The target is a bacterial toxin-antitoxin system TumE family protein.

Target sequence: MKNWARCGMLIDLIEQYSAIVQSWTVTNFDREGEDFRLKAQIIFVDGSQLRIRQMVIDGRLLKYAYQWQTQEGDLIIRWDNATHWPEVATFPHHKHVARNQDVTVMPSRGAELALVLEEIALSIKIPPDTHRDEF

Starting nanobody (VHH), numbered sequentially along the chain: QVQLQESGGGLVQAGGSLRLSCAASGSISSLFLVDWDRQAPGKQRELVATIFANGTINYADSVKGRFTISRDNAKNTVYLQMNSLKPEDTAVYYCNAFRITSSGVPSSYWGQGTQVTVSS

This is the structural model for those sequences.
């Protein structure tokens, strides 16, 4: 049985990845009590973006979508739990992976932003230092 | 678990100023946001100001330009500087801390409230 208590606080998770995070913002936050809808965005040091959407009712994450896209807005990976893909082994959790102009739906380990950020961090190449002398 | 304690309320003449403090019993660096809300007699609680962990700030239209929210992580305290107070600002002011795990699990913490009374 997996340990369900692996989640840390969202803010601490973002701080853990501060080396690759250029900035982050909350673009929309609506709540009533502890029920909420969140839209947030992380901009990474390579210019790519993670768009985060969460809907939480009665302490349960009912819907989420995490969309990683290039600076130009092209999809890289989207993780979500929309119920359109019952054939995926991790249903309703799945990810859309863009490759060579095609998008493939694959199994996903669910709503864990820690796993999403780990996957992004492994893929991000740190930009070269542009402060070198003109030679 | 975070406990919140408001202070700084009181009686003030219209046009005056007060500074409210919301002191937390633990670190506020992991909080997703802190709100100041207020509730006047016979009215519903209304949001006054929000400060998010990334430093973004929102104000209700009724207080823009007069109130300033700020925080000091080293002192685990959030402030509401209230200037140019009006009788309409009379209310109990509450701070509320909201915490979210990376999986979206929320926790909410409320202070006890502090009374602000603005006399004409």
């Amino acid at each position: 049985m997996k340990n369900w208590a692996r989640c840390g606080m969202l803010i601490d998770l973002i701080e853990q990845y501060s080396a690759i995070v250029q900035s982050w913002t909350v673009t929309n936050f609506d709540r009533e009590g502890e029920d909420f809808r969140l839209k947030a965005q992380i901009i990474f040091v390579d210019g790519s973006q993670l768009r985060i959407r969460q809907m939480v009712i009665d302490g349960r994450l009912l819907k989420y979508a995490y969309q990683w896209q290039t600076q130009e807005g092209d999809l890289i990976i989207r993780w979500d739990n929309a119920t359109h893909w019952p054939e995926v082994a991790t249903f309703p959790h799945h990810k859309h992976v863009a490759r060579n102009q095609d998008v493939t739906v694959m199994p996903s380990r669910g709503a864990e932003l820690a796993l999403v950020l780990e996957e992004i961090a492994l893929s991000i190449k740190i930009p070269p230092d542009t402060h070198r002398d003109e030679f | 678990q975070v406990q919140l304690q408001e202070s700084g309320g009181g009686l003030v003449q219209a046009g005056g100023s007060l500074r409210l403090s919301c002191a937390a019993s633990g670190s506020i660096s992991s909080l997703f946001l802190v709100d100041w809300d207020r509730q006047a007699p016979g009215k519903q609680r209304e949001l006054v100001a929000t400060i998010f962990a990334n430093g973004t700030i929102n104000y209700a239209d009724s207080v823009k330009g007069r109130f300033t929210i700020s925080r000091d992580n080293a002192k685990n305290t959030v402030y509401l500087q209230m200037n140019s107070l009006k009788p309409e600002d009379t209310a109990v002011y509450y701070c509320n801390a909201f915490r979210i795990t990376s999986s979206g699990v929320p926790s909410s913490y409320w202070g006890q409230g502090t009374q602000v009374t603005v006399s004409s």

All structures and binding outcomes here are computed predictions, with no measurements behind them.

The first variant carries p.Phe32His and p.Ser103Asn and is predicted to perform far worse than the starting nanobody, which remains the working design. Binder Phe32, in CDR1, originally nestles among target Leu10, Val26, Phe29 and Leu38, while Ser103, in CDR3, hydrogen-bonds to target Glu112. Polar histidine plausibly suits that hydrophobic patch poorly, but the variant yields no reliable complex to inspect.

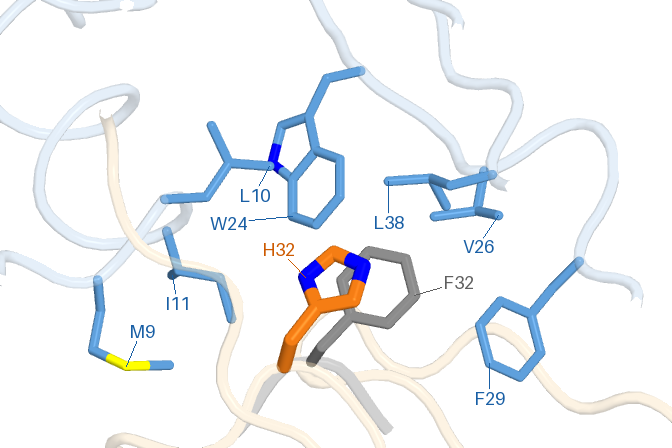
The p.Phe32His site, with the old side chain gray, the new one orange, and target residues including Leu10, Val26, Phe29 and Leu38 blue. Here and below, any dashes link polar atoms that lie close in one sampled model; only those that persist from model to model count as bonds in the text.

With p.Asp35Glu and p.Ser103Arg, modelled binding is on a par with the working design, which is retained. The longer acid at CDR1 position 35 keeps the salt bridge to target Arg31. Binder Arg103 lies against target Glu112 and exchanges serine's hydrogen bond for a salt bridge. Both charge pairings appear acceptable, without net benefit.

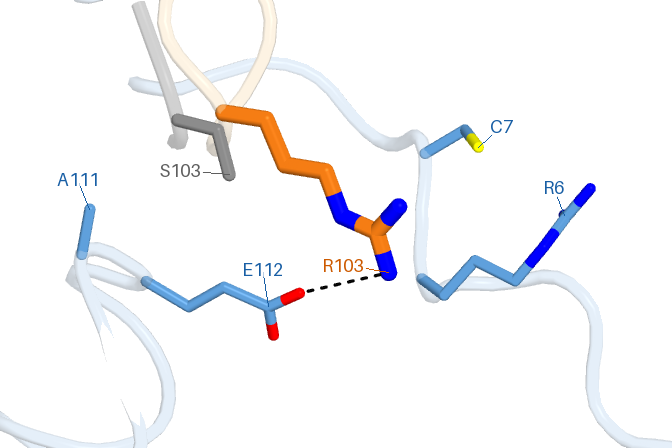
The p.Ser103Arg replacement beside target Arg6, Cys7, Ala111 and Glu112.

For p.Phe98Tyr with p.Arg99Ile, predicted affinity drops sharply. In the working design's CDR3, Phe98 contacts target Phe29, Arg31, Glu34 and Phe36, and Arg99 rests on target Met9. An added hydroxyl or a β-branched side chain may fit badly, but the variant cannot be placed with confidence, leaving the cause open.

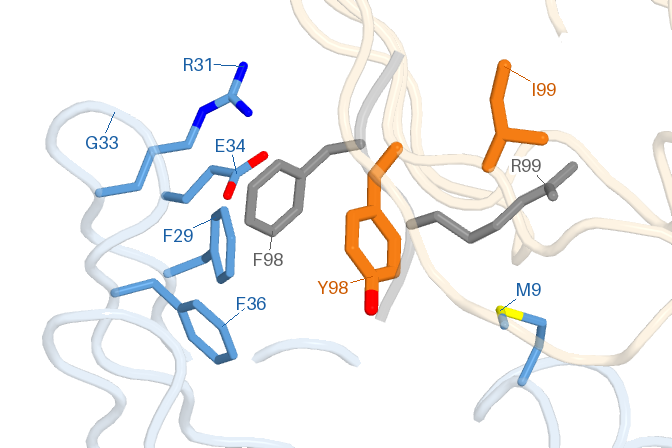
The p.Phe98Tyr and p.Arg99Ile variant overlaid on the earlier pose, near target Met9, Phe29, Arg31 and Phe36.

The p.Ala53Ile and p.Ser102Leu form is predicted to fare much worse against the target. Binder Ala53, in CDR2, normally touches target Ile11 and Trp24; Ser102, in CDR3, pairs backbones with target Gly8 and touches Leu13. Both replacements enlarge small residues, so crowding is possible, although no dependable binding geometry emerges.

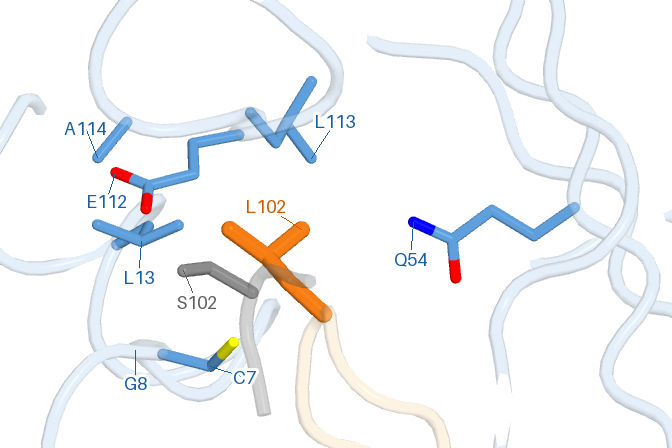
The p.Ser102Leu replacement among target Gly8, Leu13 and Leu113.

Combining p.Phe32Glu with p.Ile100Leu gives a binder expected to be far looser than the working design. Ile100, in CDR3, ordinarily shares a backbone hydrogen bond with target Leu10 and leans on Phe36. The new contacts are uncertain, but burying a charge at binder position 32 would be costly, consistent with the histidine result.

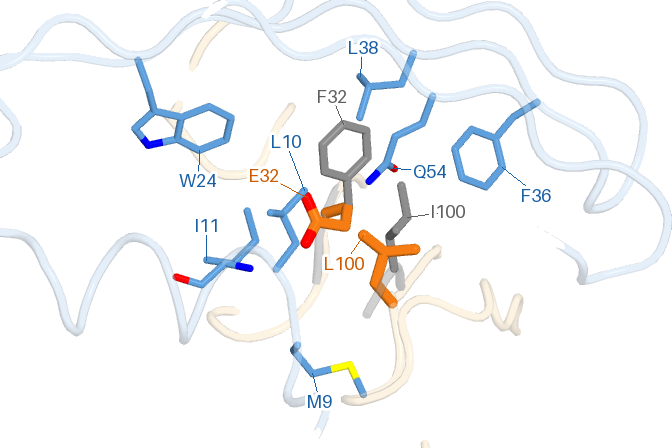
The p.Phe32Glu and p.Ile100Leu variant overlaid on the earlier pose, near target Leu10, Phe36 and Leu38.

With p.Leu31Val and p.Thr56Gln, predicted affinity rises greatly, and this variant becomes the working design. CDR1 position 31 only grazes target Ile11, before and after. In CDR2, Thr56 has no persistent contact, whereas Gln56 lies along target Thr25 and Val26 and hydrogen-bonds to the Val26 backbone. Glutamine's longer reach to this strand probably explains the gain, although neither replacement is tested alone.

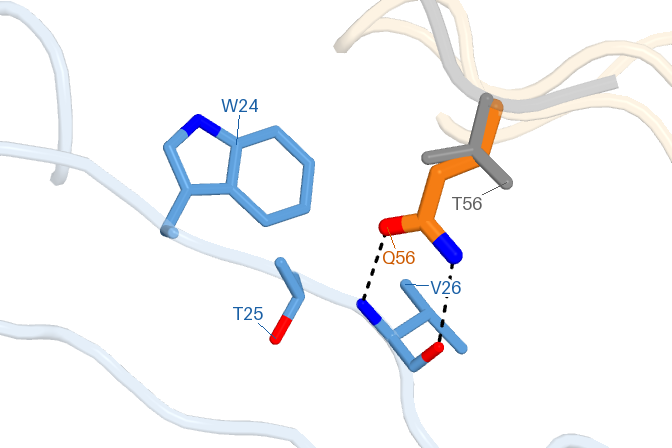
The p.Thr56Gln replacement alongside target Trp24, Thr25 and Val26.

The p.Phe52Ala and p.Thr101Tyr form is computed to perform far worse than the new working design. In CDR2, Phe52 covers target Val26 and Phe29, while alanine holds no steady contact. CDR3 residue 101 shifts from target Cys7 to Ala5 and Met9. Binder Ser30, Phe32 and Gln56 also lose contact with target Met9, Phe29 and Thr25, respectively. A new salt bridge (binder Asp37 to target Arg31) and backbone hydrogen bond (binder Ser102 to target Leu113) do not compensate, suggesting that the lost packing matters more.

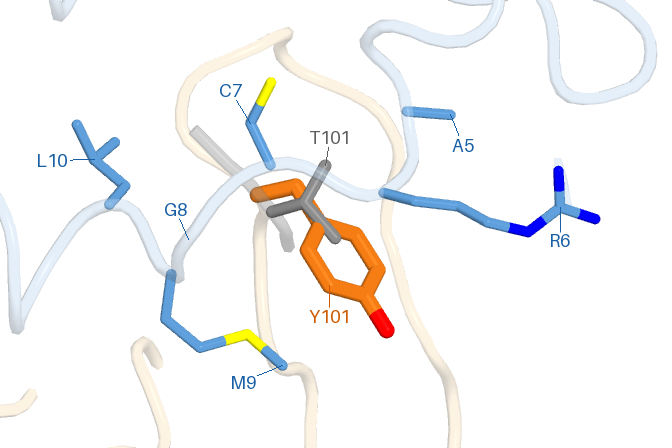
The p.Thr101Tyr replacement near target Ala5, Cys7 and Met9.

For p.Asn54Phe with p.Gly104Trp, binding is expected to be much looser. Asn54, in CDR2, sits against target Trp24 and hydrogen-bonds to its backbone; Gly104, in CDR3, skims target Phe36, Gln54 and Val56. A phenyl ring cannot make that bond, and tryptophan may be too bulky, but no trustworthy complex confirms either explanation.

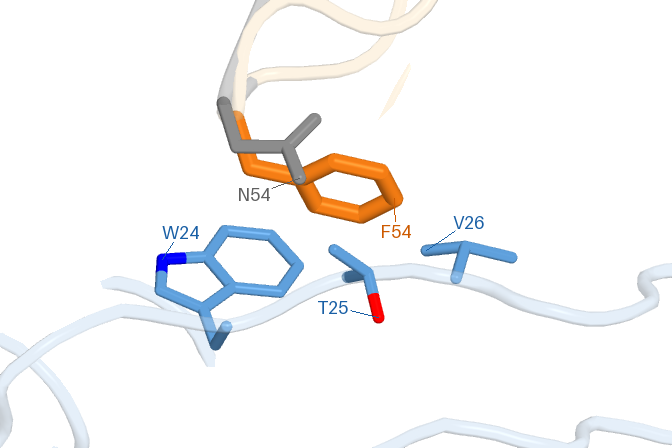
The p.Asn54Phe replacement overlaid on the earlier pose, beside target Trp24, Thr25 and Val26.

With p.Asn54Arg and p.Ile100Val, predicted affinity falls steeply. Arginine may be too long to reproduce asparagine's bond to target Trp24, and valine shortens a side chain that now meets target Phe29 and Phe36. The variant's placement is too uncertain to separate these effects.

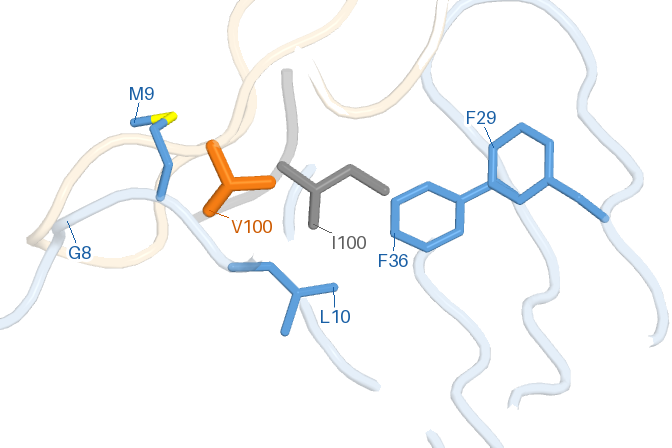
The p.Ile100Val replacement overlaid on the earlier pose, near target Leu10, Phe29 and Phe36.

The p.Gln56Ala and p.Pro106Ala form performs far worse in the prediction. Binder Ala56 gives up glutamine's contacts with target Thr25 and Val26, while Ala106, in CDR3, retains proline's contacts with target Glu34 and Phe36. This points toward position 56, although binder Phe98 and Ser108 also stop packing against target Glu34.

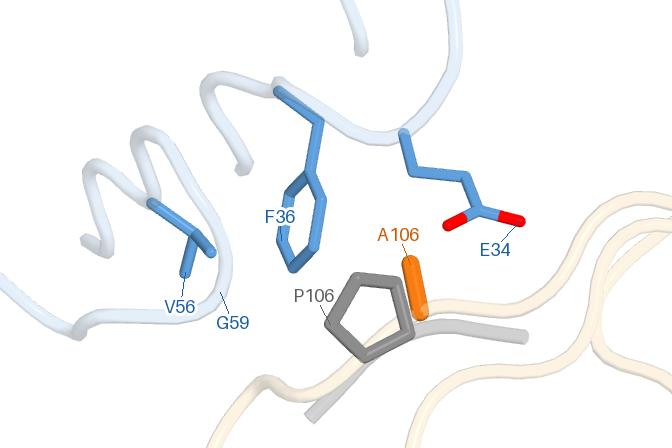
The p.Pro106Ala replacement beside target Glu34, Phe36 and Val56.

Pairing p.Asn54Ser with p.Ile100Leu gives a binder modelled as far looser. The nanobody docks differently: its residue 54 leaves target Trp24 for Glu119, and its residue 100 leaves target Leu10, Phe29 and Phe36 for Trp68 and Ser123. The relocation suggests that these side chains together support the original interface poorly.

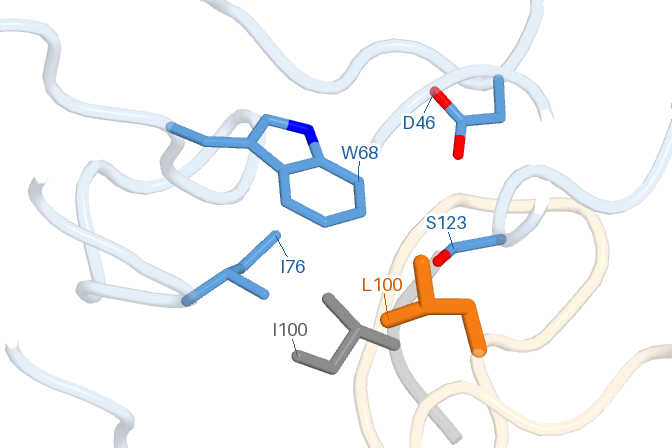
The p.Ile100Leu site, with the old binder overlaid on the new pose, near target Trp68 and Ser123.

For p.Val31Thr with p.Ile100Val, predicted affinity stays about the same, and the working design is unchanged. Binder residue 31 still only brushes target Ile11. Binder Val100 keeps the backbone bond to target Leu10 and the contact with Phe36, trading packing on Phe29 for Leu10. Valine thus appears tolerated, which implicates p.Asn54Arg in the earlier variant containing it.

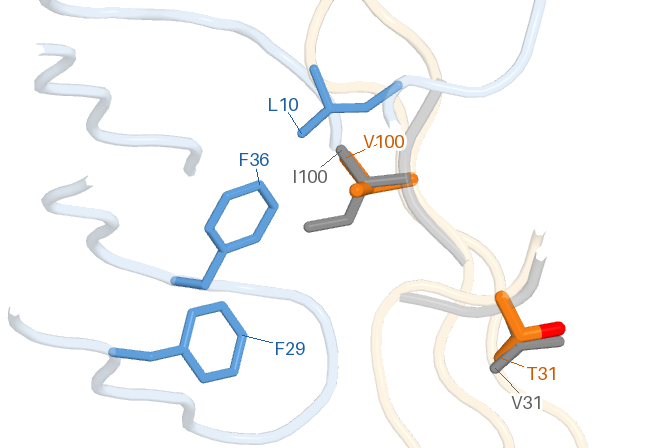
The p.Ile100Val and p.Val31Thr variant, shown with target Leu10, Phe29 and Phe36.

The p.Gly104Ala and p.Pro106Gly form is predicted to perform better and becomes the working design. Binder Ala104 reaches target Leu61, a nonpolar contact that glycine lacks, while binder Gly106 has only glancing contact with target Glu34 and Phe36. Binder Ser103 regains a hydrogen bond to target Glu112, and binder Ser108 loses its packing against target Glu34. The added methyl group, greater loop flexibility or both may help CDR3 settle.

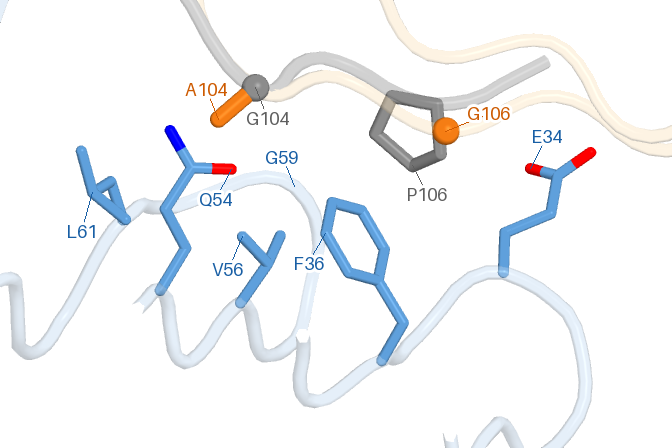
The p.Gly104Ala and p.Pro106Gly replacements near target Glu34, Phe36, Val56 and Leu61.

With p.Asn54Phe and p.Ser108Tyr, computed binding is far looser than for the updated working design. Binder Phe54 touches target Ile11, Trp24 and Val26 but forfeits the hydrogen bond, while binder Ala53 and Gln56 lose target Trp24 and Thr25, respectively. CDR3 residue 108 exchanges its backbone bond to target Glu34 for a hydrogen bond to Arg31 and packing against Arg31 and Gly33. The added aromatic surface apparently cannot replace the original interactions.

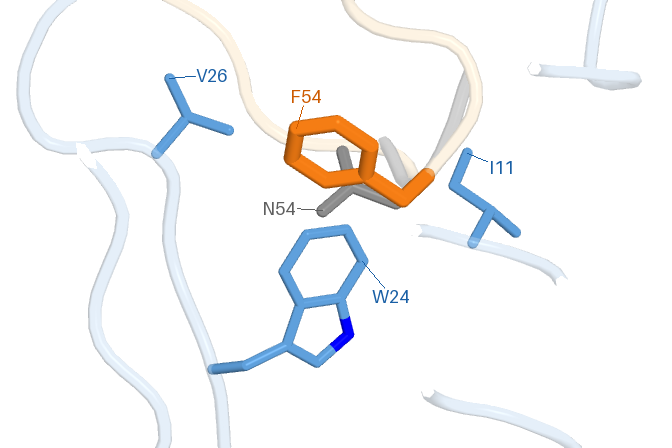
The p.Asn54Phe site, with the old binder overlaid on the new pose, near target Ile11, Trp24 and Val26.

For p.Phe52Met with p.Ala53Leu, predicted affinity goes down markedly. Binder Met52 keeps target Val26 but loses Phe29, and binder Leu53 keeps target Ile11 but loses Trp24. Binder Ser30, Phe32 and Ser102 also lose contacts with target Asp12, Leu38 and Leu13, respectively. Both replacements are hydrophobic, so shape seems to matter beyond nonpolar character.

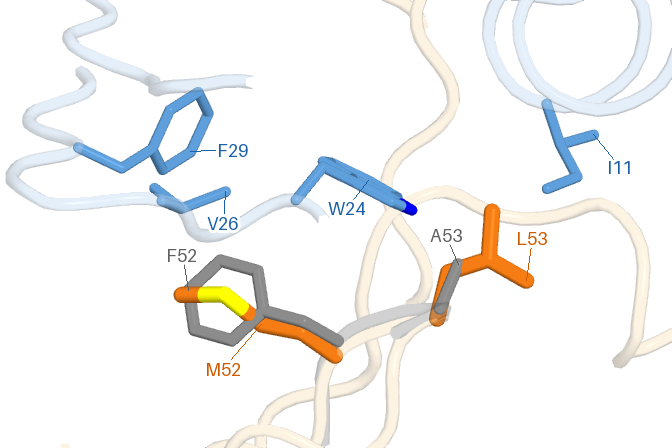
The p.Phe52Met and p.Ala53Leu replacements among target Ile11, Trp24, Val26 and Phe29.

The best design overall carries p.Leu31Val, p.Thr56Gln, p.Gly104Ala and p.Pro106Gly. Its interface is confidently modelled, and it is predicted to bind far better than the starting nanobody.

Final sequence: QVQLQESGGGLVQAGGSLRLSCAASGSISSVFLVDWDRQAPGKQRELVATIFANGQINYADSVKGRFTISRDNAKNTVYLQMNSLKPEDTAVYYCNAFRITSSAVGSSYWGQGTQVTVSS

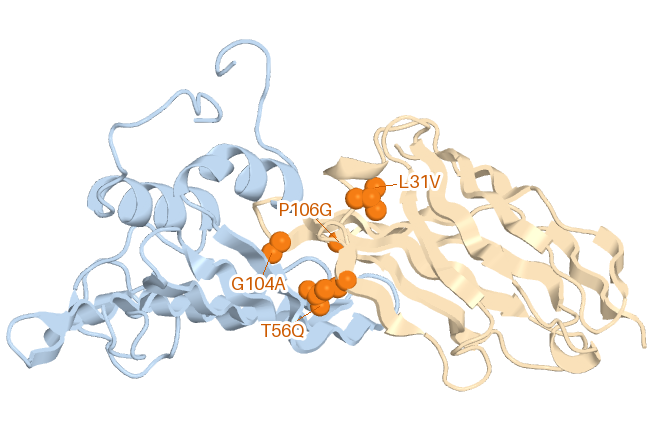
The final complex, with the target pale blue, the binder pale orange and side chains that differ from the start as orange spheres.

Against this target, the predictions favor aromatic residues at binder positions 32, 52 and 98, covering the hydrophobic surface around target Val26, Phe29 and Phe36. Beside them, they favor binder Asn54 and Gln56, whose amides bond to the backbone of target Trp24 and Val26. Either acid at binder position 35 pairs with target Arg31, and serine or arginine at binder position 103 engages target Glu112. In CDR3, isoleucine or valine at 100 and serine at 102 maintain backbone pairing with the target, and Ala104 with Gly106 is preferred.

Because the replacements come in pairs, individual preferences remain inferences. On that basis, the predictions argue against polar residues at binder position 32, removing the ring at 52, replacing Asn54, truncating Gln56, leucine at 100, and bulky side chains at 53, 102, 104 or 108.